User: The target is glucose-6-phosphate isomerase from Fructobacillus.

Target sequence: MSEESNRIARDIYKLVEPLWKKQRNTLYELRVVMPKFQHGINVFFEWNKLGKSTTSRAIKSYKAIEKDEVLEAVEFLKKEYNLTVKIYD

Starting minibinder: DPERETERRLRAALEELAGPPAAEVIDQARRVVKPLAREAGARYKIERKGDLIVVTVELRGRTWTFEQPVN

Computed backbone of the complex, before any changes:
Amino acid sequence: MSEESNRIARDIYKLVEPLWKKQRNTLYELRVVMPKFQHGINVFFEWNKLGKSTTSRAIKSYKAIEKDEVLEAVEFLKKEYNLTVKIYD
Amino acid sequence: DPERETERRLRAALEELAGPPAAEVIDQARRVVKPLAREAGARYKIERKGDLIVVTVELRGRTWTFEQPVN
């Protein structure tokens, strides 16, 4: 994994970890959003308390030129921490 | 499912708010949320809680919350 991807993974995880309470009946998801008409990548962390509420927190935004590194970073987070990751375009 | 569609529209619109100054975030969020919430019959609130702009939408007993850091 590239040095840039490692840094991105560390940056995202640092911000996600305090939000990831791993509570019963709560679903957690890292959302990677690539808007069609914007040249950027926005990362959100979402938790859904089943049948009650959903909260979405903006984590970080990246430039489009960083796309491959961001995707590599979130795949690492998925595998290393068993984090649910979804890509939205 | 009208509740899921409302959530999708709000989420998509609010995802455009990354990065602006706090005052602009609140005004932009209101411009986006007010018409969508009115159309859906949802209650909403936009407030600053410390370093976060928090948008809350309530529809038929369910709550959706969006949190945007402002620094």
């Amino acid at each position: 994994m590239s040095e840039e991807s490692n840094r991105i993974a560390r940056d995202i995880y640092k911000l996600v970890e305090p939000l990831w309470k791993k509570q019963r009946n709560t679903l957690y998801e890292l959302r990677v959003v690539m808007p069609k008409f914007q040249h950027g990548i926005n990362v959100f962390f979402e938790w859904n308390k089943l049948g009650k509420s959903t909260t979405s927190r903006a984590i970080k935004s990246y430039k489009a030129i960083e796309k491959d590194e961001v995707l590599e970073a979130v795949e690492f987070l998925k595998k290393e921490y068993n984090l649910t990751v979804k890509i939205y375009d | 499912d009208p509740e899921r569609e409302t959530e999708r529209r709000l989420r998509a619109a609010l995802e455009e708010l990354a990065g602006p100054p706090a005052a602009e975030v609140i005004d932009q969020a209101r411009r986006v949320v007010k018409p969508l919430a009115r159309e859906a019959g949802a209650r909403y609130k936009i407030e600053r809680k410390g370093d976060l702009i928090v948008v809350t939408v309530e529809l038929r007993g369910r709550t959706w919350t969006f949190e945007q850091p402002v620094n």

All structures and binding outcomes here are computed predictions, not laboratory measurements.

The first trial makes E15D and P69L. Binder Glu15, in helix 1, forms a salt bridge with target Arg31, packs against Val33 and Phe44, and has a backbone hydrogen bond to Asn42. Binder Pro69, in strand 3, rests on target Arg57 and Ala58. What happens?

Advisor: The pair scores below the start. Asp15 keeps those contacts, but Leu69 only grazes target Arg57, and binder Arg11 and Trp64 lose packing. A looser fit may be responsible, through either substitution.

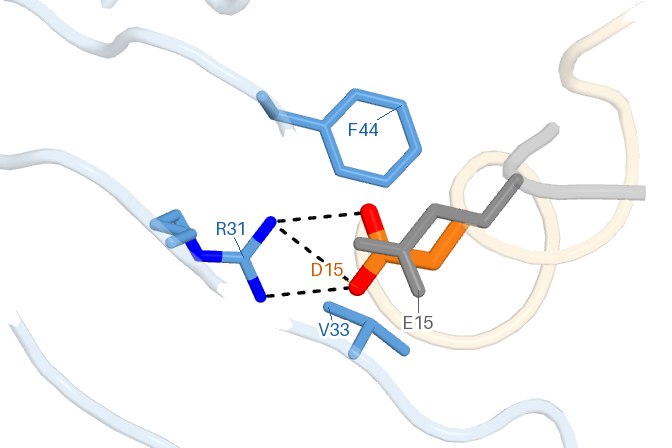
E15D beside target Arg31, Val33 and Phe44, with the old side chain gray, the new orange and target residues blue. Here and below, any dashes link polar atoms that lie close in one sampled model; only those that persist from model to model count as bonds in the text.

User: What about F66S and E67D, in strand 3? Binder Phe66 lies against target Phe44. Binder Glu67 pairs its backbone with target Ser56 and Ala58, touches Thr55 and Arg57, and salt-bridges the latter.

Advisor: A predicted loss. Asp67 retains the pairing and salt bridge but leaves target Thr55, while Ser66 merely brushes Ser56. Losing the aromatic packing probably contributes.

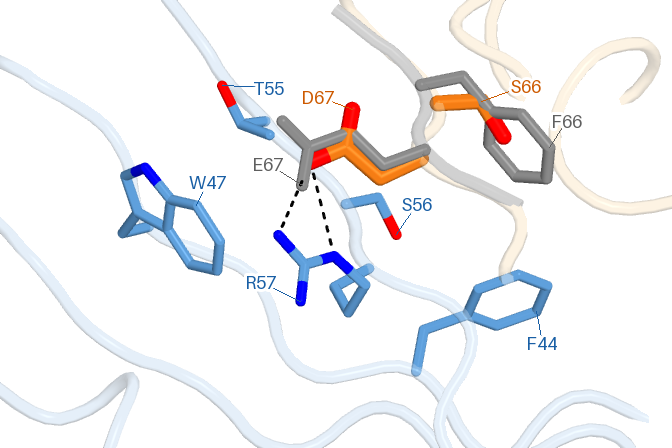
F66S and E67D near target Phe44, Thr55, Ser56 and Arg57.

User: And G19F in a loop, with I46V in strand 1? Neither original residue has a steady target contact.

Advisor: This scores above the start and becomes the incumbent, carrying both substitutions forward. Phe19 reaches target Asn42 and Ala58 through Ser61, while Val46 stays off the interface. The new surface covered by the ring likely explains the gain, though it is not tested alone.

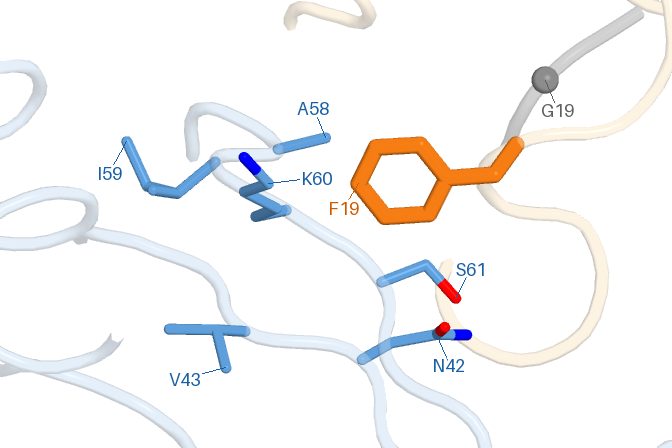
G19F with target Asn42, Ala58, Ile59, Lys60 and Ser61.

User: Next are R11K and E16A, in helix 1. Binder Arg11 salt-bridges target Glu46 and leans on the like-charged Arg31; binder Glu16 touches target Pro35 and Phe37.

Advisor: The prediction is essentially unchanged, so the incumbent stays. Lys11 preserves the salt bridge, and Ala16 loses contact. This suggests that lysine can serve here and that Glu16's packing is dispensable.

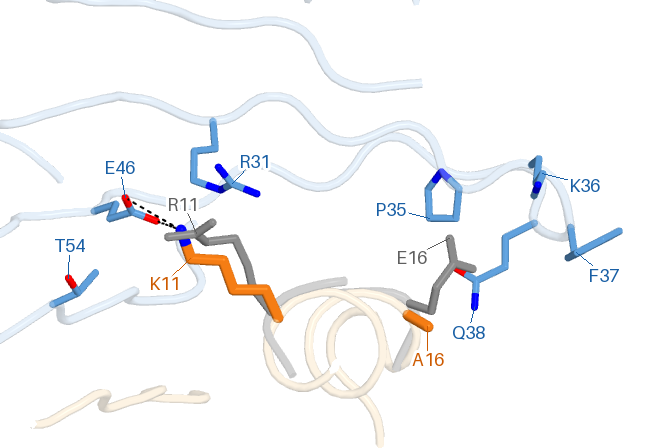
R11K and E16A near target Arg31, Pro35, Phe37 and Glu46.

User: How do E15K and E67M fare? These binder glutamates pair with target Arg31 and Arg57, respectively.

Advisor: They bring a large predicted loss. The binder cannot be placed reliably, so its new contacts are unknown. Removing both acids and adding a positive charge plausibly spoils the match to those arginines.

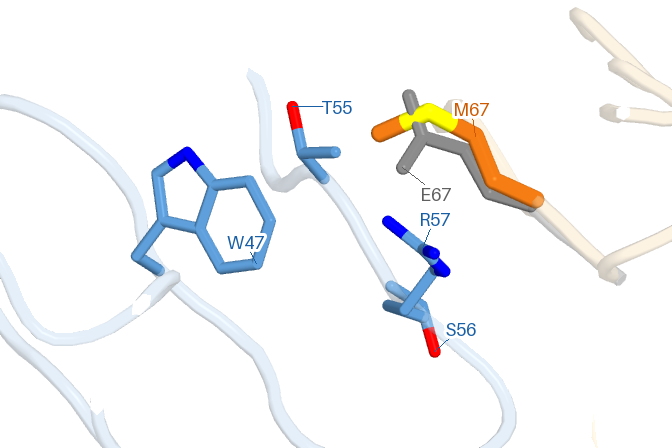
E67M with target Trp47, Thr55, Ser56 and Arg57.

User: What of E16D and E67W? Binder Glu16 contacts target Pro35 and Phe37, and binder Glu67 bridges to target Arg57.

Advisor: That design scores far below the incumbent. Trp67 keeps the backbone pairing and reaches target Trp47, but cannot form the salt bridge. Asp16 disengages, and binder Phe66 and Pro69 lose packing against target Phe44 and Arg57. The bulky ring may unsettle the strand.

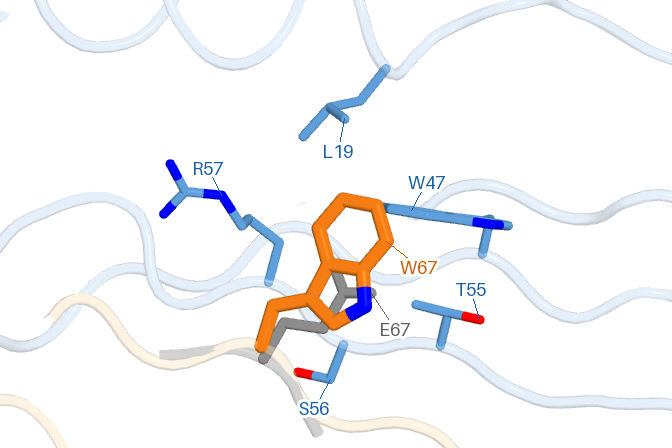
E67W beside target Trp47, Thr55 and Arg57.

User: And E16R with L52R? Binder Glu16 sits against target Pro35 and Phe37; binder Leu52, in strand 2, against target Arg57.

Advisor: The predicted loss is large. Arg16 makes only glancing contacts, and Arg52 puts a positive charge beside target Arg57, which loses its packing with binder Pro69. Repulsion is a plausible contributor.

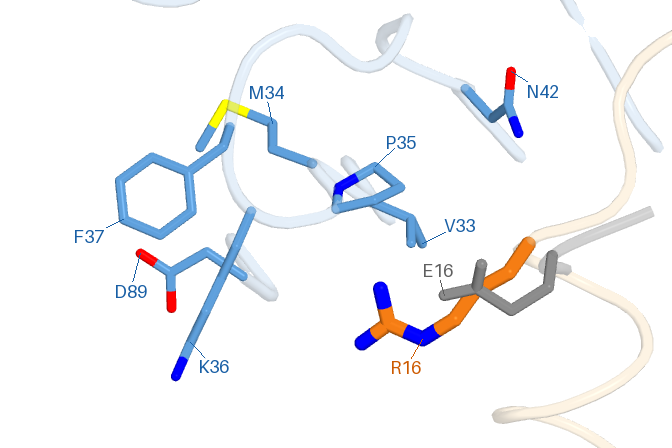
E16R near target Val33, Met34, Pro35 and Asp89.

User: R11H and E15Y replace the binder's salt-bridge partners for target Glu46 and Arg31, respectively. The result?

Advisor: It scores below the incumbent. Tyr15 hydrogen-bonds to target Arg31, Glu46 and Ser56 and packs against Phe44, while His11 just skims Arg31. The new hydrogen bonds apparently do not make up for the lost charge pairs.

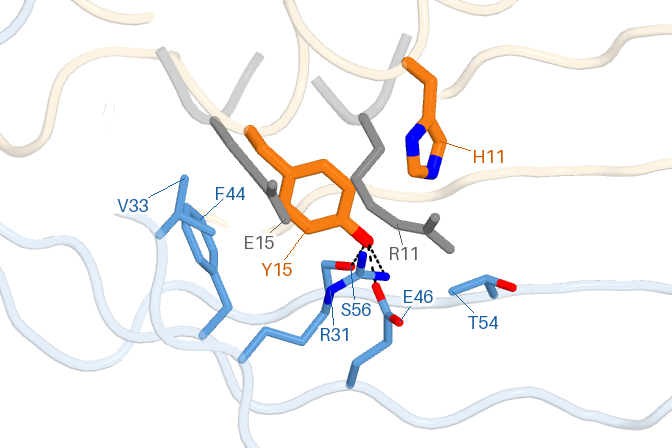
R11H and E15Y among target Arg31, Phe44, Glu46 and Ser56.

User: What about F66Q and Q68L? Binder Phe66 meets target Phe44, and binder Gln68 grazes target Ala58.

Advisor: A loss is predicted. Gln66 settles against target Ser56 instead of Phe44, and Leu68 adds no contact. As with serine, a polar side chain seems a poor replacement for the ring.

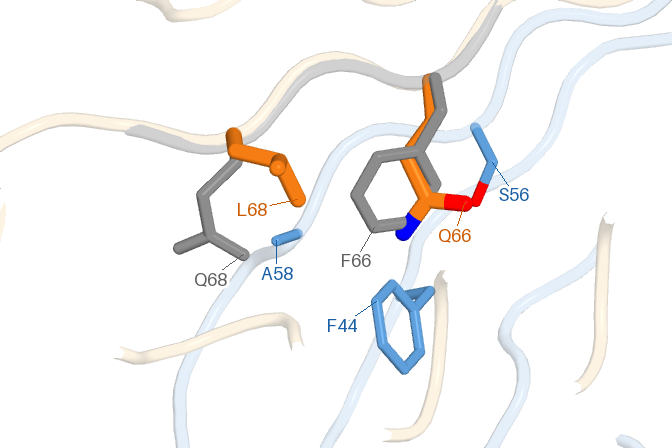
F66Q and Q68L with target Phe44, Ser56 and Ala58.

User: And L52E with W64T? Binder Leu52 rests on target Arg57; binder Trp64, in strand 3, lightly touches target Thr54.

Advisor: They score far below the incumbent. Glu52 gains a salt bridge to target Arg57, and Thr64 still brushes Thr54, so the contacts do not explain it. Either hydrophobic residue might support the binder's own fold.

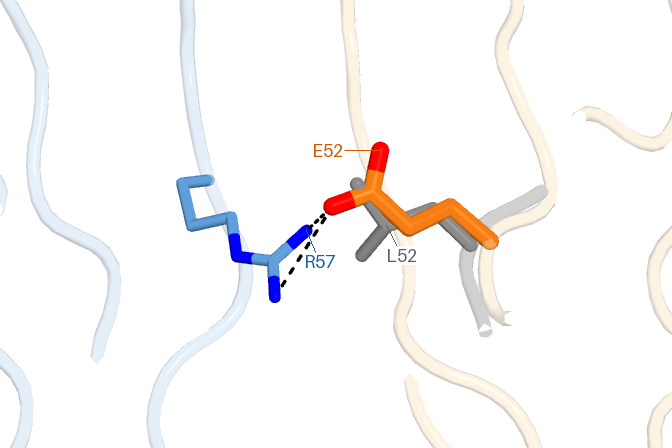
L52E beside target Arg57.

User: Next come E39D in helix 2 and Y44F in strand 1, neither position in steady contact with the target.

Advisor: A predicted gain makes this the incumbent. Asp39 and the binder's Phe44 also stay off the interface, so any benefit is presumably indirect.

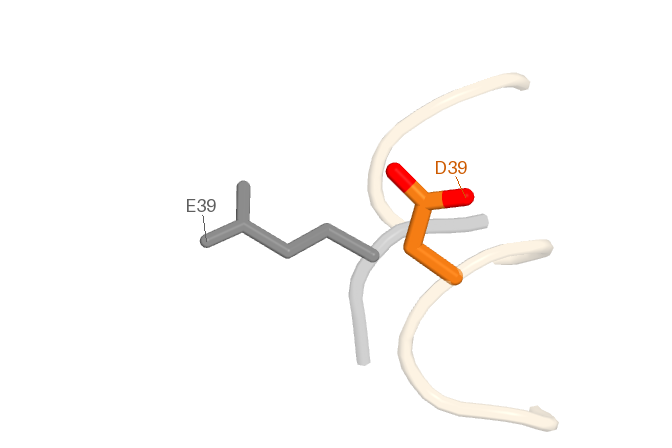
E39D, with no target residue close enough to draw.

User: How about F66V and E67H, where the binder packs against target Phe44 and salt-bridges target Arg57?

Advisor: Together they give a large predicted loss. Val66 hardly reaches target Phe44, and His67 keeps the backbone pairing without the salt bridge. Binder Glu15 also sits near the like-charged target Glu46. Strand pairing alone appears insufficient.

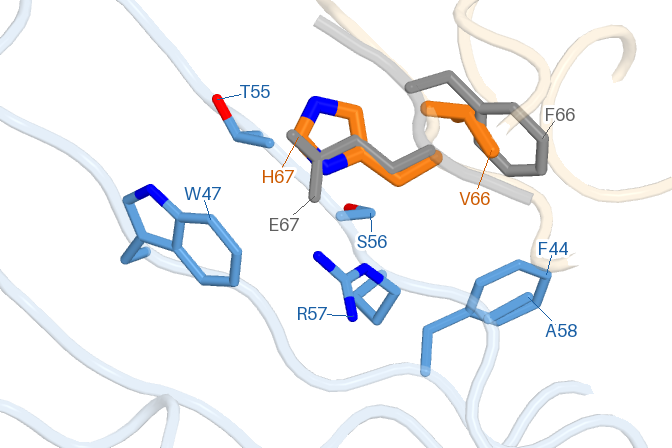
F66V and E67H near target Phe44, Thr55 and Arg57.

User: And P21S with A42G? Both are binder loop positions without stable target contacts.

Advisor: This scores above the incumbent and replaces it. Neither new residue engages the target, but binder Glu15 gains a hydrogen bond to target Ser56. Binder Phe19 shifts from target Asn42, Ala58 and Ile59 to Tyr62 and Lys63. More flexible loops may permit that adjustment.

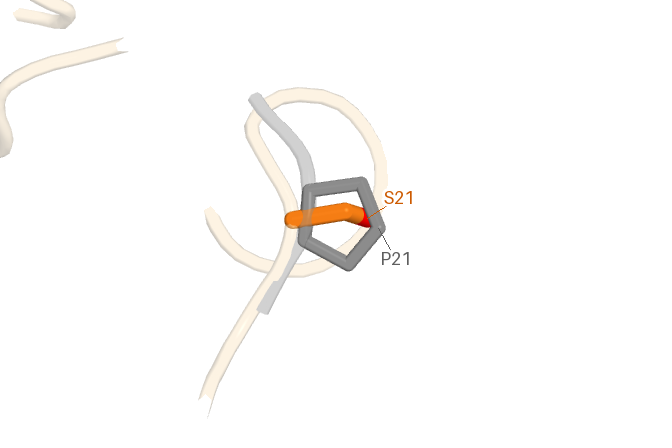
P21S, with no target residue within drawing range.

User: What about E15D with E24Q? Binder Glu15 now contacts target Arg31, Asn42, Phe44 and Ser56; binder Glu24, in helix 2, has no steady target partner.

Advisor: The prediction is a loss. Asp15 keeps the salt bridge and touches target Val33, but gives up Phe44 and Ser56. Binder Phe19 slips off target Ser61 and Tyr62. Aspartate may simply be too short.

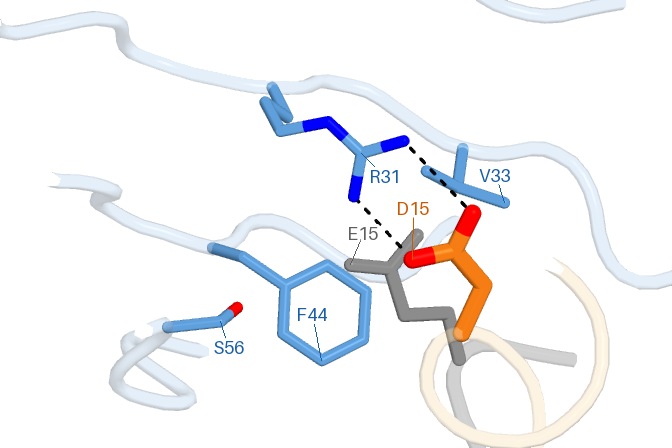
E15D with target Arg31, Val33, Phe44 and Ser56.

User: And E15D with K45R? Binder Glu15 starts with the same contacts, while binder Lys45, in strand 1, is off the interface.

Advisor: It scores below the incumbent. Arg45 makes no steady contact, and Asp15 holds target Arg31 but loses Asn42, Phe44 and Ser56. Binder Phe19 leaves target Tyr62 and Lys63, suggesting that the shorter acid displaces the neighboring loop.

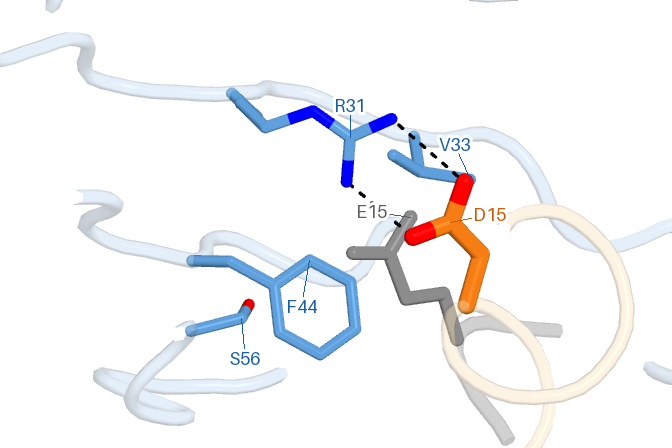
E15D near target Arg31, Val33, Phe44 and Ser56.

User: What if E15D, from those same contacts, accompanies E58R? Binder Glu58, in strand 2, does not engage the target.

Advisor: That is also a predicted loss. Arg58 stays clear, and Asp15 misses target Phe44 and Ser56. As in the previous two trials, binder Leu17 loses its backbone hydrogen bond to target Asn42, despite new packing by binder Ala18. Losing with four different partners makes E15D the likely cause.

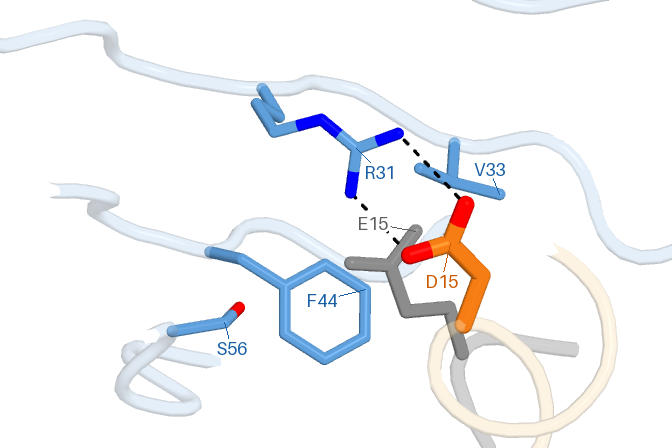
E15D beside target Arg31, Val33, Phe44 and Ser56.

User: Which design is best overall, and what does this target want?

Advisor: The incumbent carrying G19F, P21S, E39D, A42G, Y44F and I46V scores far above the start, with a confidently predicted interface.

Its sequence: DPERETERRLRAALEELAFPSAAEVIDQARRVVKPLARDAGGRFKVERKGDLIVVTVELRGRTWTFEQPVN

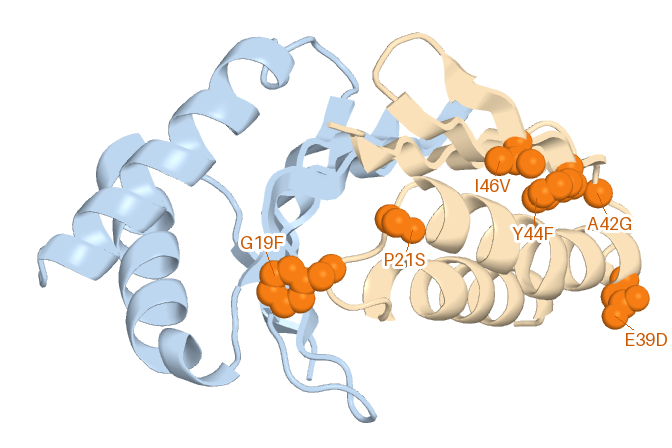
The final complex, with the target pale blue, the binder pale orange and side chains that differ from the start as orange spheres.

The predictions favor a binder strand whose Thr63, Thr65 and Glu67 pair with the target backbone from Lys52 to Ala58. Around it, they favor binder glutamates at 15 and 67 for target Arg31 and Arg57, and a positive residue at 11 for target Glu46. Packing comes from binder Phe66 on target Phe44, binder Leu52 and Pro69 on target Arg57, and binder Phe19 on target Ser61 through Lys63.

Substitutions come in pairs, so individual roles remain inferences. Still, the predictions disfavor shortening Glu15, removing the salt bridges, charging position 52, or making position 66 small or polar. They also favor some changes outside the interface, where the main contacts survive.